The target is the cell shape determination protein CcmA from Comamonadaceae, or possibly one domain of it. The site is a surface made mostly of β-strands and the loops around them, and the binder is a 90-residue minibinder that meets it mainly with two helices and a strand.

Target sequence: MNVVNRVAAGSKLTGEHFFEGGLLVQGEISGQLRVNGRLIIWTGGVVRGRIRVMGDLYLFGRLGDAGGGPQDTSLECTGMAYVSKTGISTGTLMARRLQLYEGADLQGPFKTLKLVDNLPVLHDVHTESR

Starting binder: STGYALNRDGELFEVDENGKLTPTGAYDDPESRKYLREVRNQSFRDTIRLLAAFPGISEADRRRFVRIMREMVGDEDPEALRLLDELERQ

This is the structural model for those sequences.
């Protein structure tokens, strides 16, 4: 990765933002967020609203609010979503695949993006002899 | 709405509304598991390198990241573990 972006702890961003490259969120972002790269939501970091990530998601912190629902916060990433033992989501999380680690707290729905070409043999397994 | 999740070995699970995981059996062939593991390992390495290149992160945050990532890596990728050792010493 050529570019590193950071929203430092104590910072609060609102509105519409675009980041080219990886983004580390230690503070708070609310609104519309587009990241053309890896998104890392750090412990203590909070992201709310509508988020689109062209890459992988690392969720160590919080996606959405404790009182929020899946309509209030949604995140779509084109890659893998890795949710650590400290990760919390109350919003809708969409990714090619979700990898959960023991302790992860997903309170909102997870939806798999349609991934016909990412994994070999998937259709052969599901259509065989049925 | 439910979805799907992978464990660290690339096994695909259905996730119900309570977060309970049920195996699907899909992608159980060795080639698919190897591919998923390689994708994960590369993503982890890239993420560790990203944080190592940004030394303004506090000592406490760095130690917490290293601790969490070691658990996620397990013993699966010696290069990732080496990168975590280097990050911890920053």
């Amino acid at each position: 990765m050529n570019v590193v972006n950071r929203v430092a702890a104590g910072s609060k961003l609102t509105g519409e933002h675009f980041f080219e490259g990886g983004l580390l969120v230690q503070g708070e972002i609310s609104g519309q967020l587009r990241v053309n790269g890896r998104l890392i939501i750090w412990t203590g970091g909070v992201v709310r609203g509508r988020i689109r990530v062209m890459g992988d998601l690392y969720l160590f912190g919080r996606l959405g609010d404790a009182g929020g629902g899946p309509q209030d916060t949604s995140l779509e990433c084109t890659g893998m979503a890795y949710v650590s033992k400290t990760g919390i989501s109350t919003g809708t999380l969409m990714a090619r695949r979700l990898q959960l680690y023991e302790g992860a707290d997903l309170q909102g729905p997870f939806k798999t993006l349609k991934l016909v070409d990412n994994l070999p043999v998937l259709h052969d397994v599901h259509t065989e002899s049925r | 709405s439910t979805g799907y999740a992978l464990n660290r070995d690339g096994e695909l699970f259905e996730v119900d509304e309570n977060g309970k995981l049920t195996p699907t059996g899909a992608y159980d062939d060795p080639e698919s598991r190897k591919y998923l593991r390689e994708v994960r390992n590369q993503s982890f390495r890239d993420t560790i390198r990203l944080l190592a290149a940004f030394p303004g992160i506090s000592e406490a945050d760095r130690r917490r990241f290293v601790r969490i990532m070691r658990e996620m890596v397990g013993d699966e990728d010696p290069e990732a573990l080496r990168l975590l050792d280097e990050l911890e010493r920053q």

All structures and binding outcomes here are computed predictions, not measurements. Each trial makes one replacement in the template, meaning the best binder so far, and is compared with it.

## Trial 1: M72Y

With M72Y, predicted binding deteriorates sharply relative to the template. M72, on binder helix 2, rests against target Y101, whereas the tyrosine variant cannot be placed reliably on the target. A rigid ring may not fit where flexible methionine does. The template keeps M72.

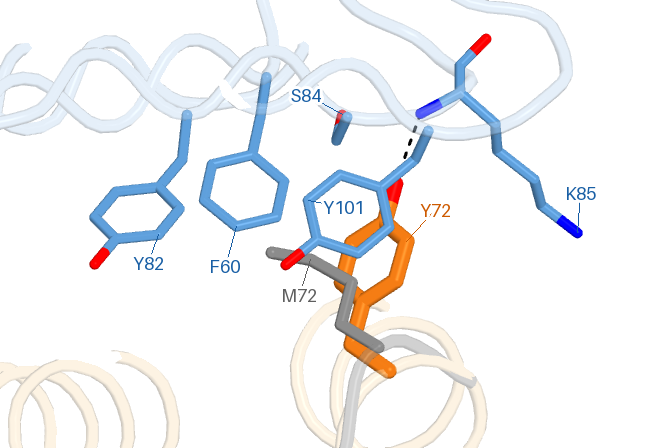
M72Y is shown with the old side chain in gray, the new one in orange, and target F60, Y82, S84, K85 and Y101 in blue. Only one of the repeated predictions is pictured each time, with dashes for its possible hydrogen bonds; the text counts only contacts that most of the models share.

## Trial 2: E71Y

E71Y is probably a neutral change in the model. This helix 2 position trades a salt bridge with target K85 for packing against target Y101. Binder M72 adds a backbone hydrogen bond to that same tyrosine, while binder I57 leaves target L24. The gains and losses may cancel, and E71 stays.

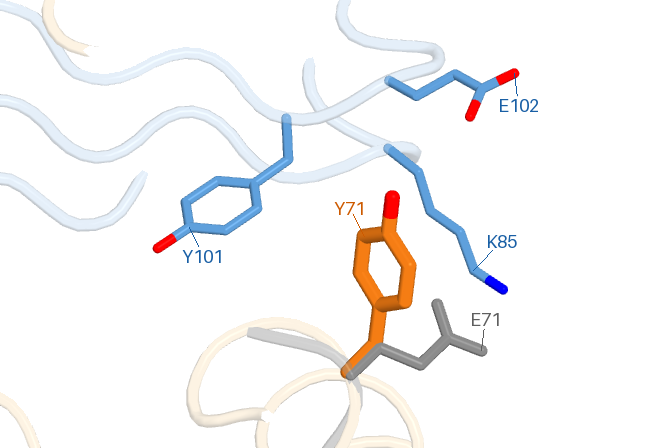
E71Y is shown with target K85, Y101 and E102.

## Trial 3: F44L

Under F44L, modelled binding to the target is impaired. On binder helix 1, F44 lies against target Y58 and Y82. Leucine keeps the packing and backbone hydrogen bond with Y58 but no longer reaches Y82, and binder D61 loses its hydrogen bond to target W42. A flat ring probably suits this tyrosine-rich patch better than a branched chain. F44 stays.

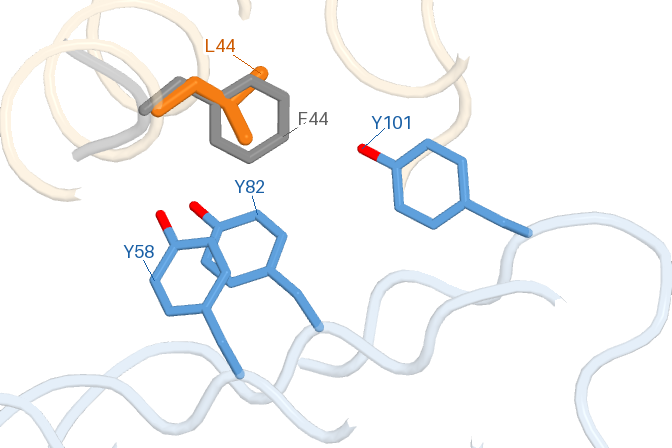
F44L is shown with target Y58, Y82 and Y101.

## Trial 4: S32Y

If the binder takes on S32Y, its engagement with the target is expected to be enhanced. Serine at this helix 1 position has no lasting target contact, but the longer tyrosine reaches target R97. The binder shifts, and its Y35 gains a hydrogen bond to target R96. Aromatic rings pack well along arginine, which may explain part of the gain. S32Y enters the template.

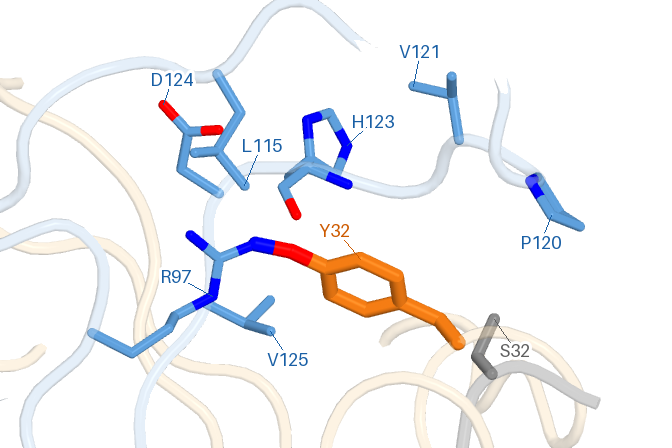
S32Y is shown with target R97, L115, P120, V121, H123, D124 and V125.

## Trial 5: S43W

For S43W, computed binding falls far below that of the template. S43, on binder helix 1, hydrogen-bonds to target D56 and Y58, with a further backbone bond to Y58. Tryptophan yields no trustworthy complex, probably because it removes the hydroxyl and crowds a tight polar spot. S43 stays.

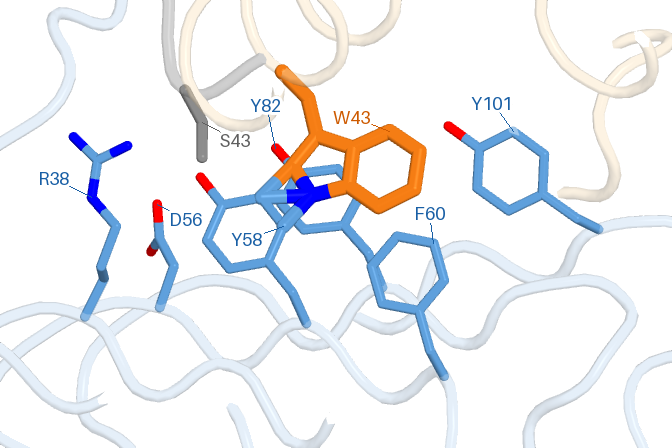
S43W is shown with target R38, D56, Y58, F60, Y82 and Y101.

## Trial 6: L51F

L51F is predicted to make a better binder. Leucine on helix 1 contacts only target W42, while phenylalanine spans W42 and target L24. The pose adjusts, bringing binder L50 against target G22 and R38, and binder R64 against target W42. The larger ring appears to cover this hydrophobic patch more fully. L51F joins S32Y in the template.

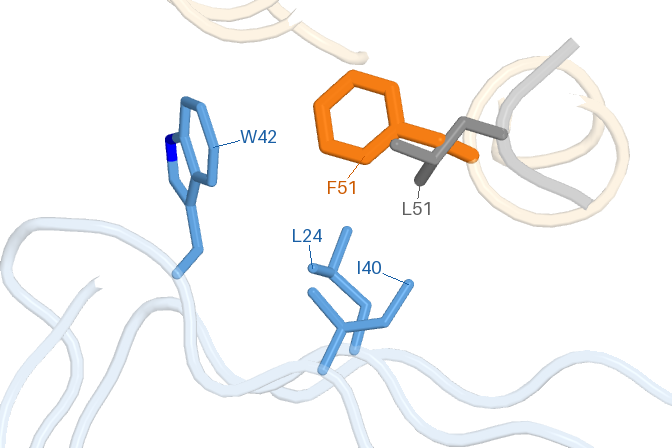
L51F is shown with target L24, I40 and W42.

## Trial 7: L6E

Under L6E, predicted binding is improved. In the template, L6 on strand 1 offers only a backbone hydrogen bond to target L98. Glutamate keeps it and adds another to target L100, a salt bridge to target R97, and packing and a hydrogen bond with target Q99.

Binder G3 and G19 also pair with the backbone of target F110 and G108, respectively, and binder R8 meets target Y101. A complementary charge may help seat the strand so that more backbone pairing can form. L6E is carried forward.

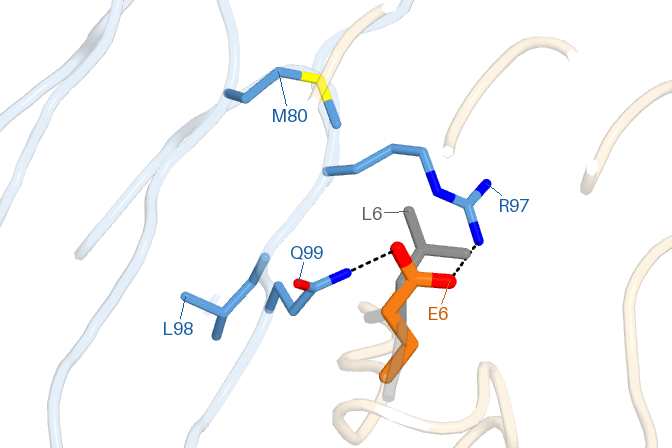
L6E is shown with target M80, R97, L98 and Q99.

## Trial 8: F44Y

If the binder takes on F44Y, its modelled engagement is preserved. Tyrosine still lies against target Y58 and Y101, giving up target Y82 but adding a hydrogen bond to Y101. Since leucine also loses Y82 and fares worse, the aromatic ring seems to matter more than that one contact. The template keeps F44.

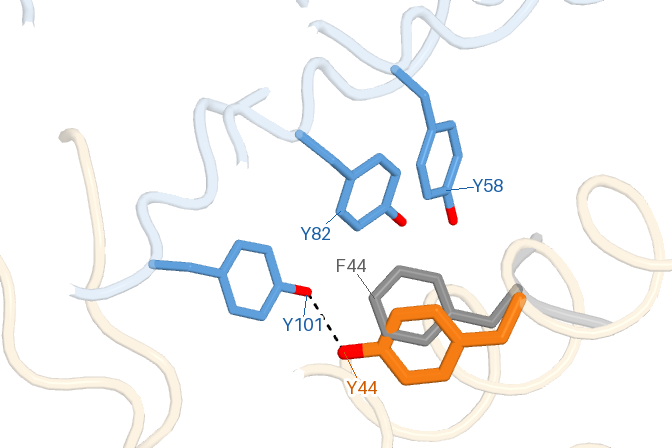
F44Y is shown with target Y58, Y82 and Y101.

## Trial 9: A5Q

With A5Q, predicted binding deteriorates. A5, on binder strand 1, nestles against target L98 and L100, whereas glutamine finds no stable partner. The binder moves, breaking the backbone bonds from its G3 to target F110 and from its E6 to target L98. A longer, polar side chain probably cannot fit against the two leucines. A5 stays.

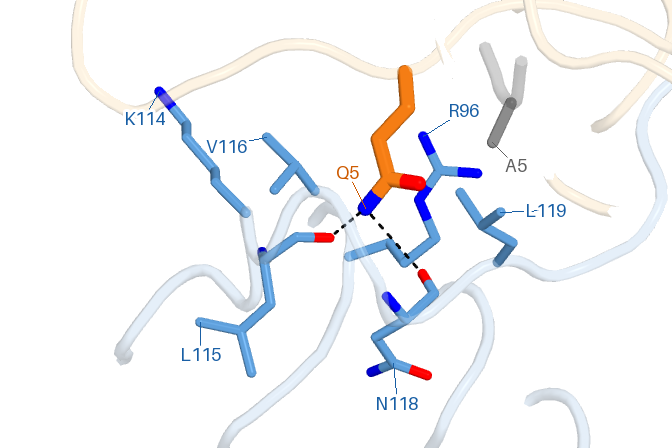
A5Q is shown with the old binder laid onto the new pose, beside target R96, K114, L115, V116, N118 and L119.

## Trial 10: R40E

R40E is computed to give a worse binder. Both side chains pack from helix 1 against target Y82, but only arginine hydrogen-bonds to target Q99. Binder E6 also loses its packing and hydrogen bond with Q99, so a second negative charge nearby may disturb this polar network. R40 stays.

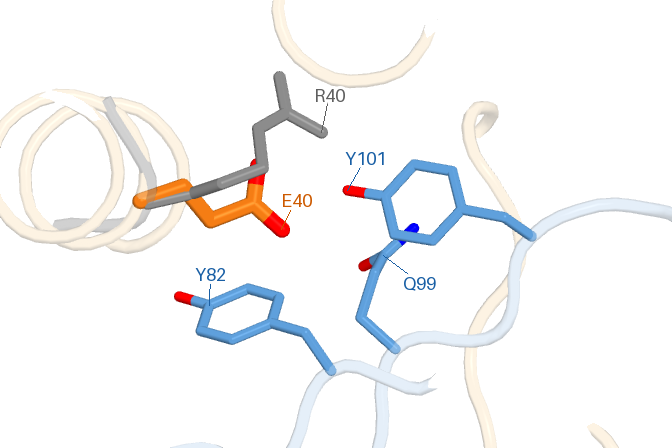
R40E is shown with target Y82, Q99 and Y101.

## Trial 11: A53D

Under A53D, predicted binding is preserved. Alanine and aspartate at this helix 1 position both just graze target V4, suggesting a rim location where a charge can remain in water. Binder F54 exchanges target R6 for L23, and binder F51 loses target W42, with little net effect. The template is unchanged.

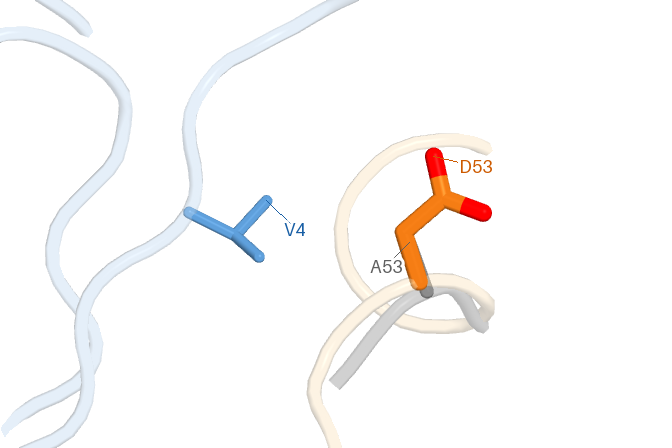
A53D is shown with target V4.

## Trial 12: G56S

If the binder takes on G56S, its engagement is expected to stay about the same. This loop glycine only brushes target R6, while serine forms a hydrogen bond with it. Such a bond may gain little if it merely replaces bonds to water. G56 stays.

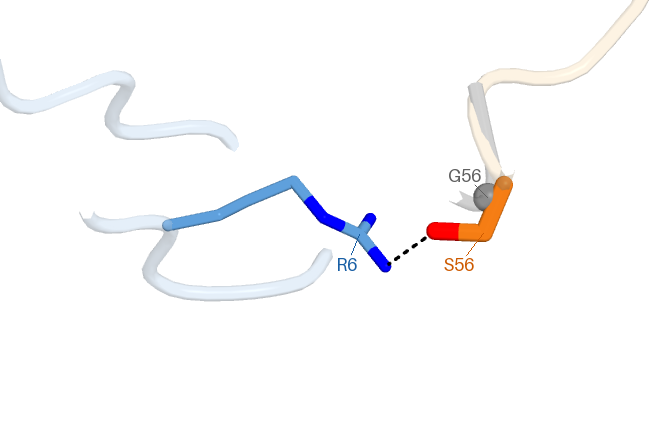
G56S is shown with target R6.

## Trial 13: Y4D

For Y4D, modelled binding weakens relative to the template. Y4, on binder strand 1, makes only glancing contact with target L98, F110 and T112, and aspartate makes none that lasts. The pose changes: binder A5 leaves target L98 and L100, and binder G3 loses its backbone bond to target F110. Aspartate is a poor strand former, so it may unsettle the segment that presents these neighbours. Y4 stays.

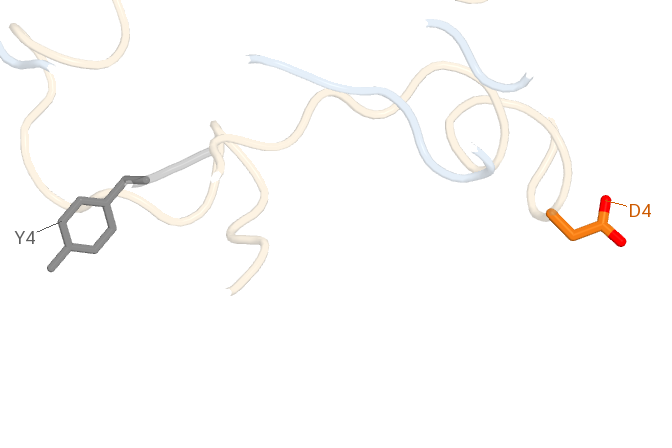
Y4D is shown with the old binder laid onto the new pose and no target residue near enough to draw.

## Trial 14: F44V

F44V probably makes a worse binder, according to the model. Phenylalanine contacts target Y58, Y82 and Y101, but valine reaches only Y58, and binder T47 loses its hydrogen bond to that residue. As with leucine, an aliphatic side chain seems a poor substitute for a ring here. F44 stays.

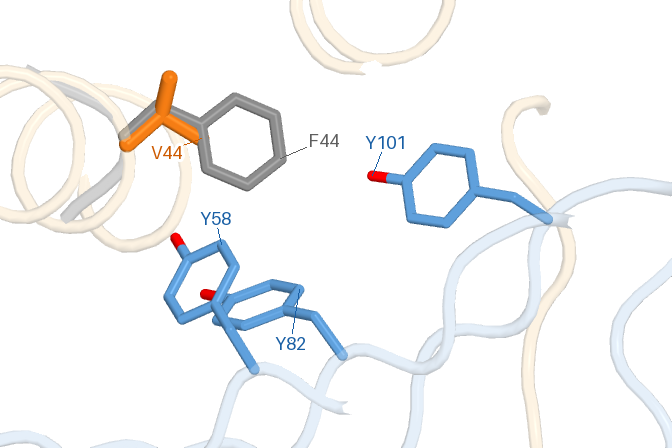
F44V is shown with target Y58, Y82 and Y101.

## Trial 15: A53Y

Under A53Y, computed binding holds roughly level. Tyrosine turns a marginal contact with target V4 into full packing. However, binder L50, F51 and F54 lose contact with target G22, W42 and R6, respectively, which may offset the gain. The template keeps A53.

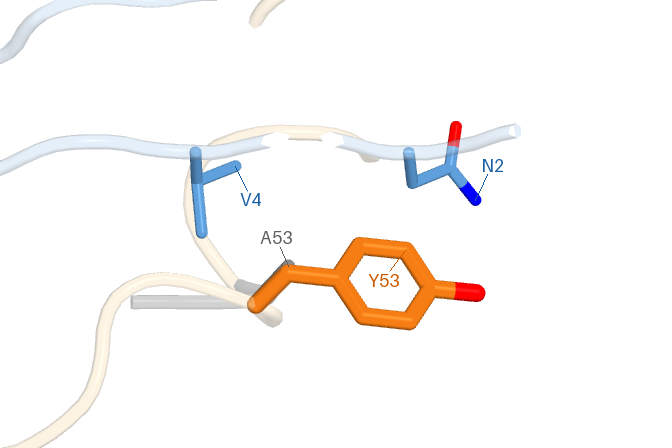
A53Y is shown with target N2 and V4.

## Trial 16: Y4F

If the binder takes on Y4F, its predicted engagement is preserved. Phenylalanine skims target L98, F110 and T112 just as tyrosine does. Set beside Y4D, this suggests that the hydroxyl is dispensable and that a strand-favoring aromatic residue is enough. Y4 stays.

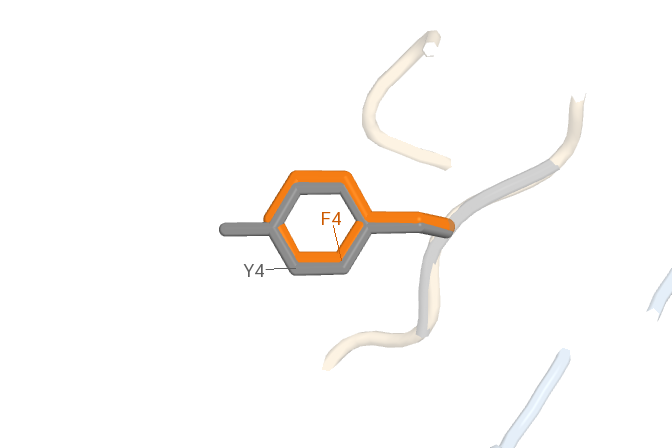
Y4F is shown with no target residue near enough to draw.

## Trial 17: S43V

With S43V, predicted binding deteriorates greatly. Serine hydrogen-bonds to target D56 and Y58 and sits against target Y82, while the valine variant has no dependable bound arrangement. Valine is far smaller than tryptophan, so the missing hydroxyl is a plausible shared cause, though even modest extra bulk may clash. S43 stays.

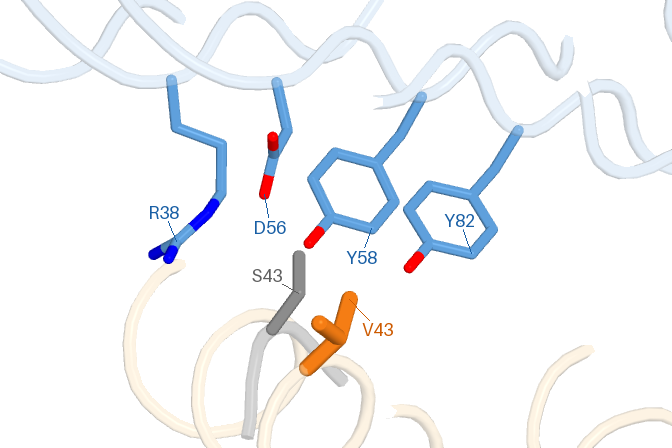
S43V is shown with target R38, D56, Y58 and Y82.

## Trial 18: F51W

F51W is predicted to be a neutral change. Tryptophan covers target L24 and W42 as phenylalanine does, although binder F54 loses target R6. One ring appears sufficient for this patch, and the template keeps F51.

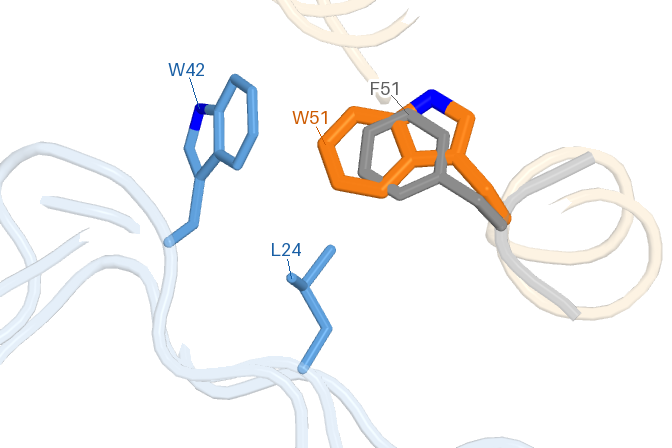
F51W is shown with target L24 and W42.

## Trial 19: E17D

Under E17D, modelled binding is preserved. Either acid in this binder loop lies at the very edge of contact with target G108 and P109, so shortening the side chain while keeping its charge probably alters little. E17 stays.

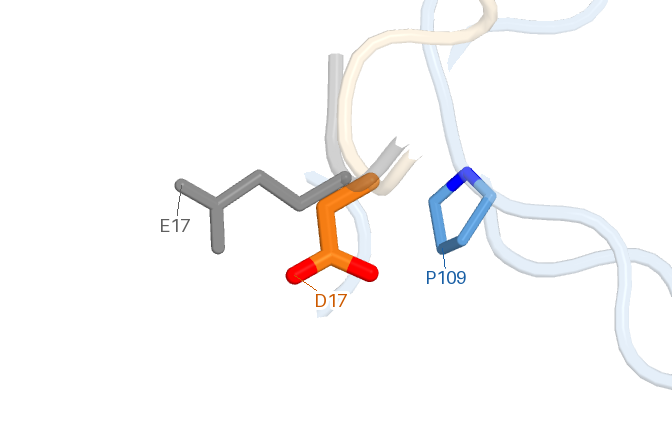
E17D is shown with target P109.

## The final design and what the target wants

The best design of the series carries L6E/S32Y/L51F. It is predicted to bind far better than the starting binder, and its interface is modelled with confidence.

Final binder: STGYAENRDGELFEVDENGKLTPTGAYDDPEYRKYLREVRNQSFRDTIRLFAAFPGISEADRRRFVRIMREMVGDEDPEALRLLDELERQ

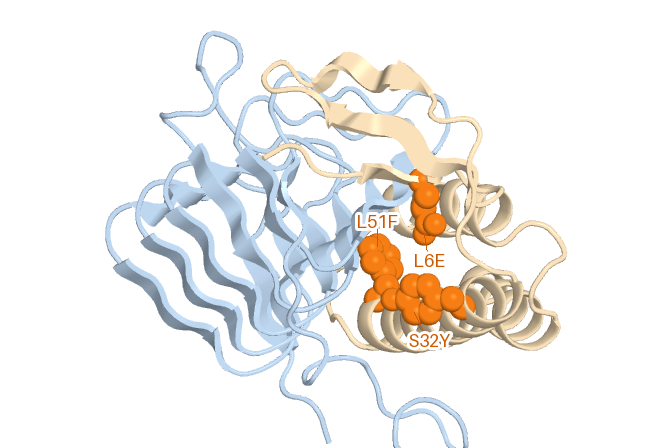
The final complex is shown with the target in pale blue, the binder in pale orange, and the L6E/S32Y/L51F side chains as orange spheres.

On binder helix 1, the predictions favor a small hydroxyl side chain at 43 for target D56 and Y58, and phenylalanine or tyrosine at 44 among the target's tyrosines. They also favor phenylalanine or tryptophan at 51 over target L24 and W42, and arginine over glutamate at 40. Tyrosine is preferred to serine at 32, although its contact with target R97 does not persist in the final model.

On binder strand 1, the predictions favor residues that support backbone pairing with the target: an aromatic at 4, a small nonpolar alanine at 5, and glutamate at 6 beside target R97 and Q99. On helix 2, methionine at 72 suits target Y101, while the untested D61, F65 and I68 meet target W42 and F60.

Binder positions 17, 53, 56 and 71 tolerate the replacements tried without predicted benefit, so a new contact alone need not improve a design. The predictions argue against aspartate at 4, glutamine at 5, charge reversal at 40 and aliphatic side chains at 44, and most strongly against larger nonpolar residues at 43 or tyrosine at 72.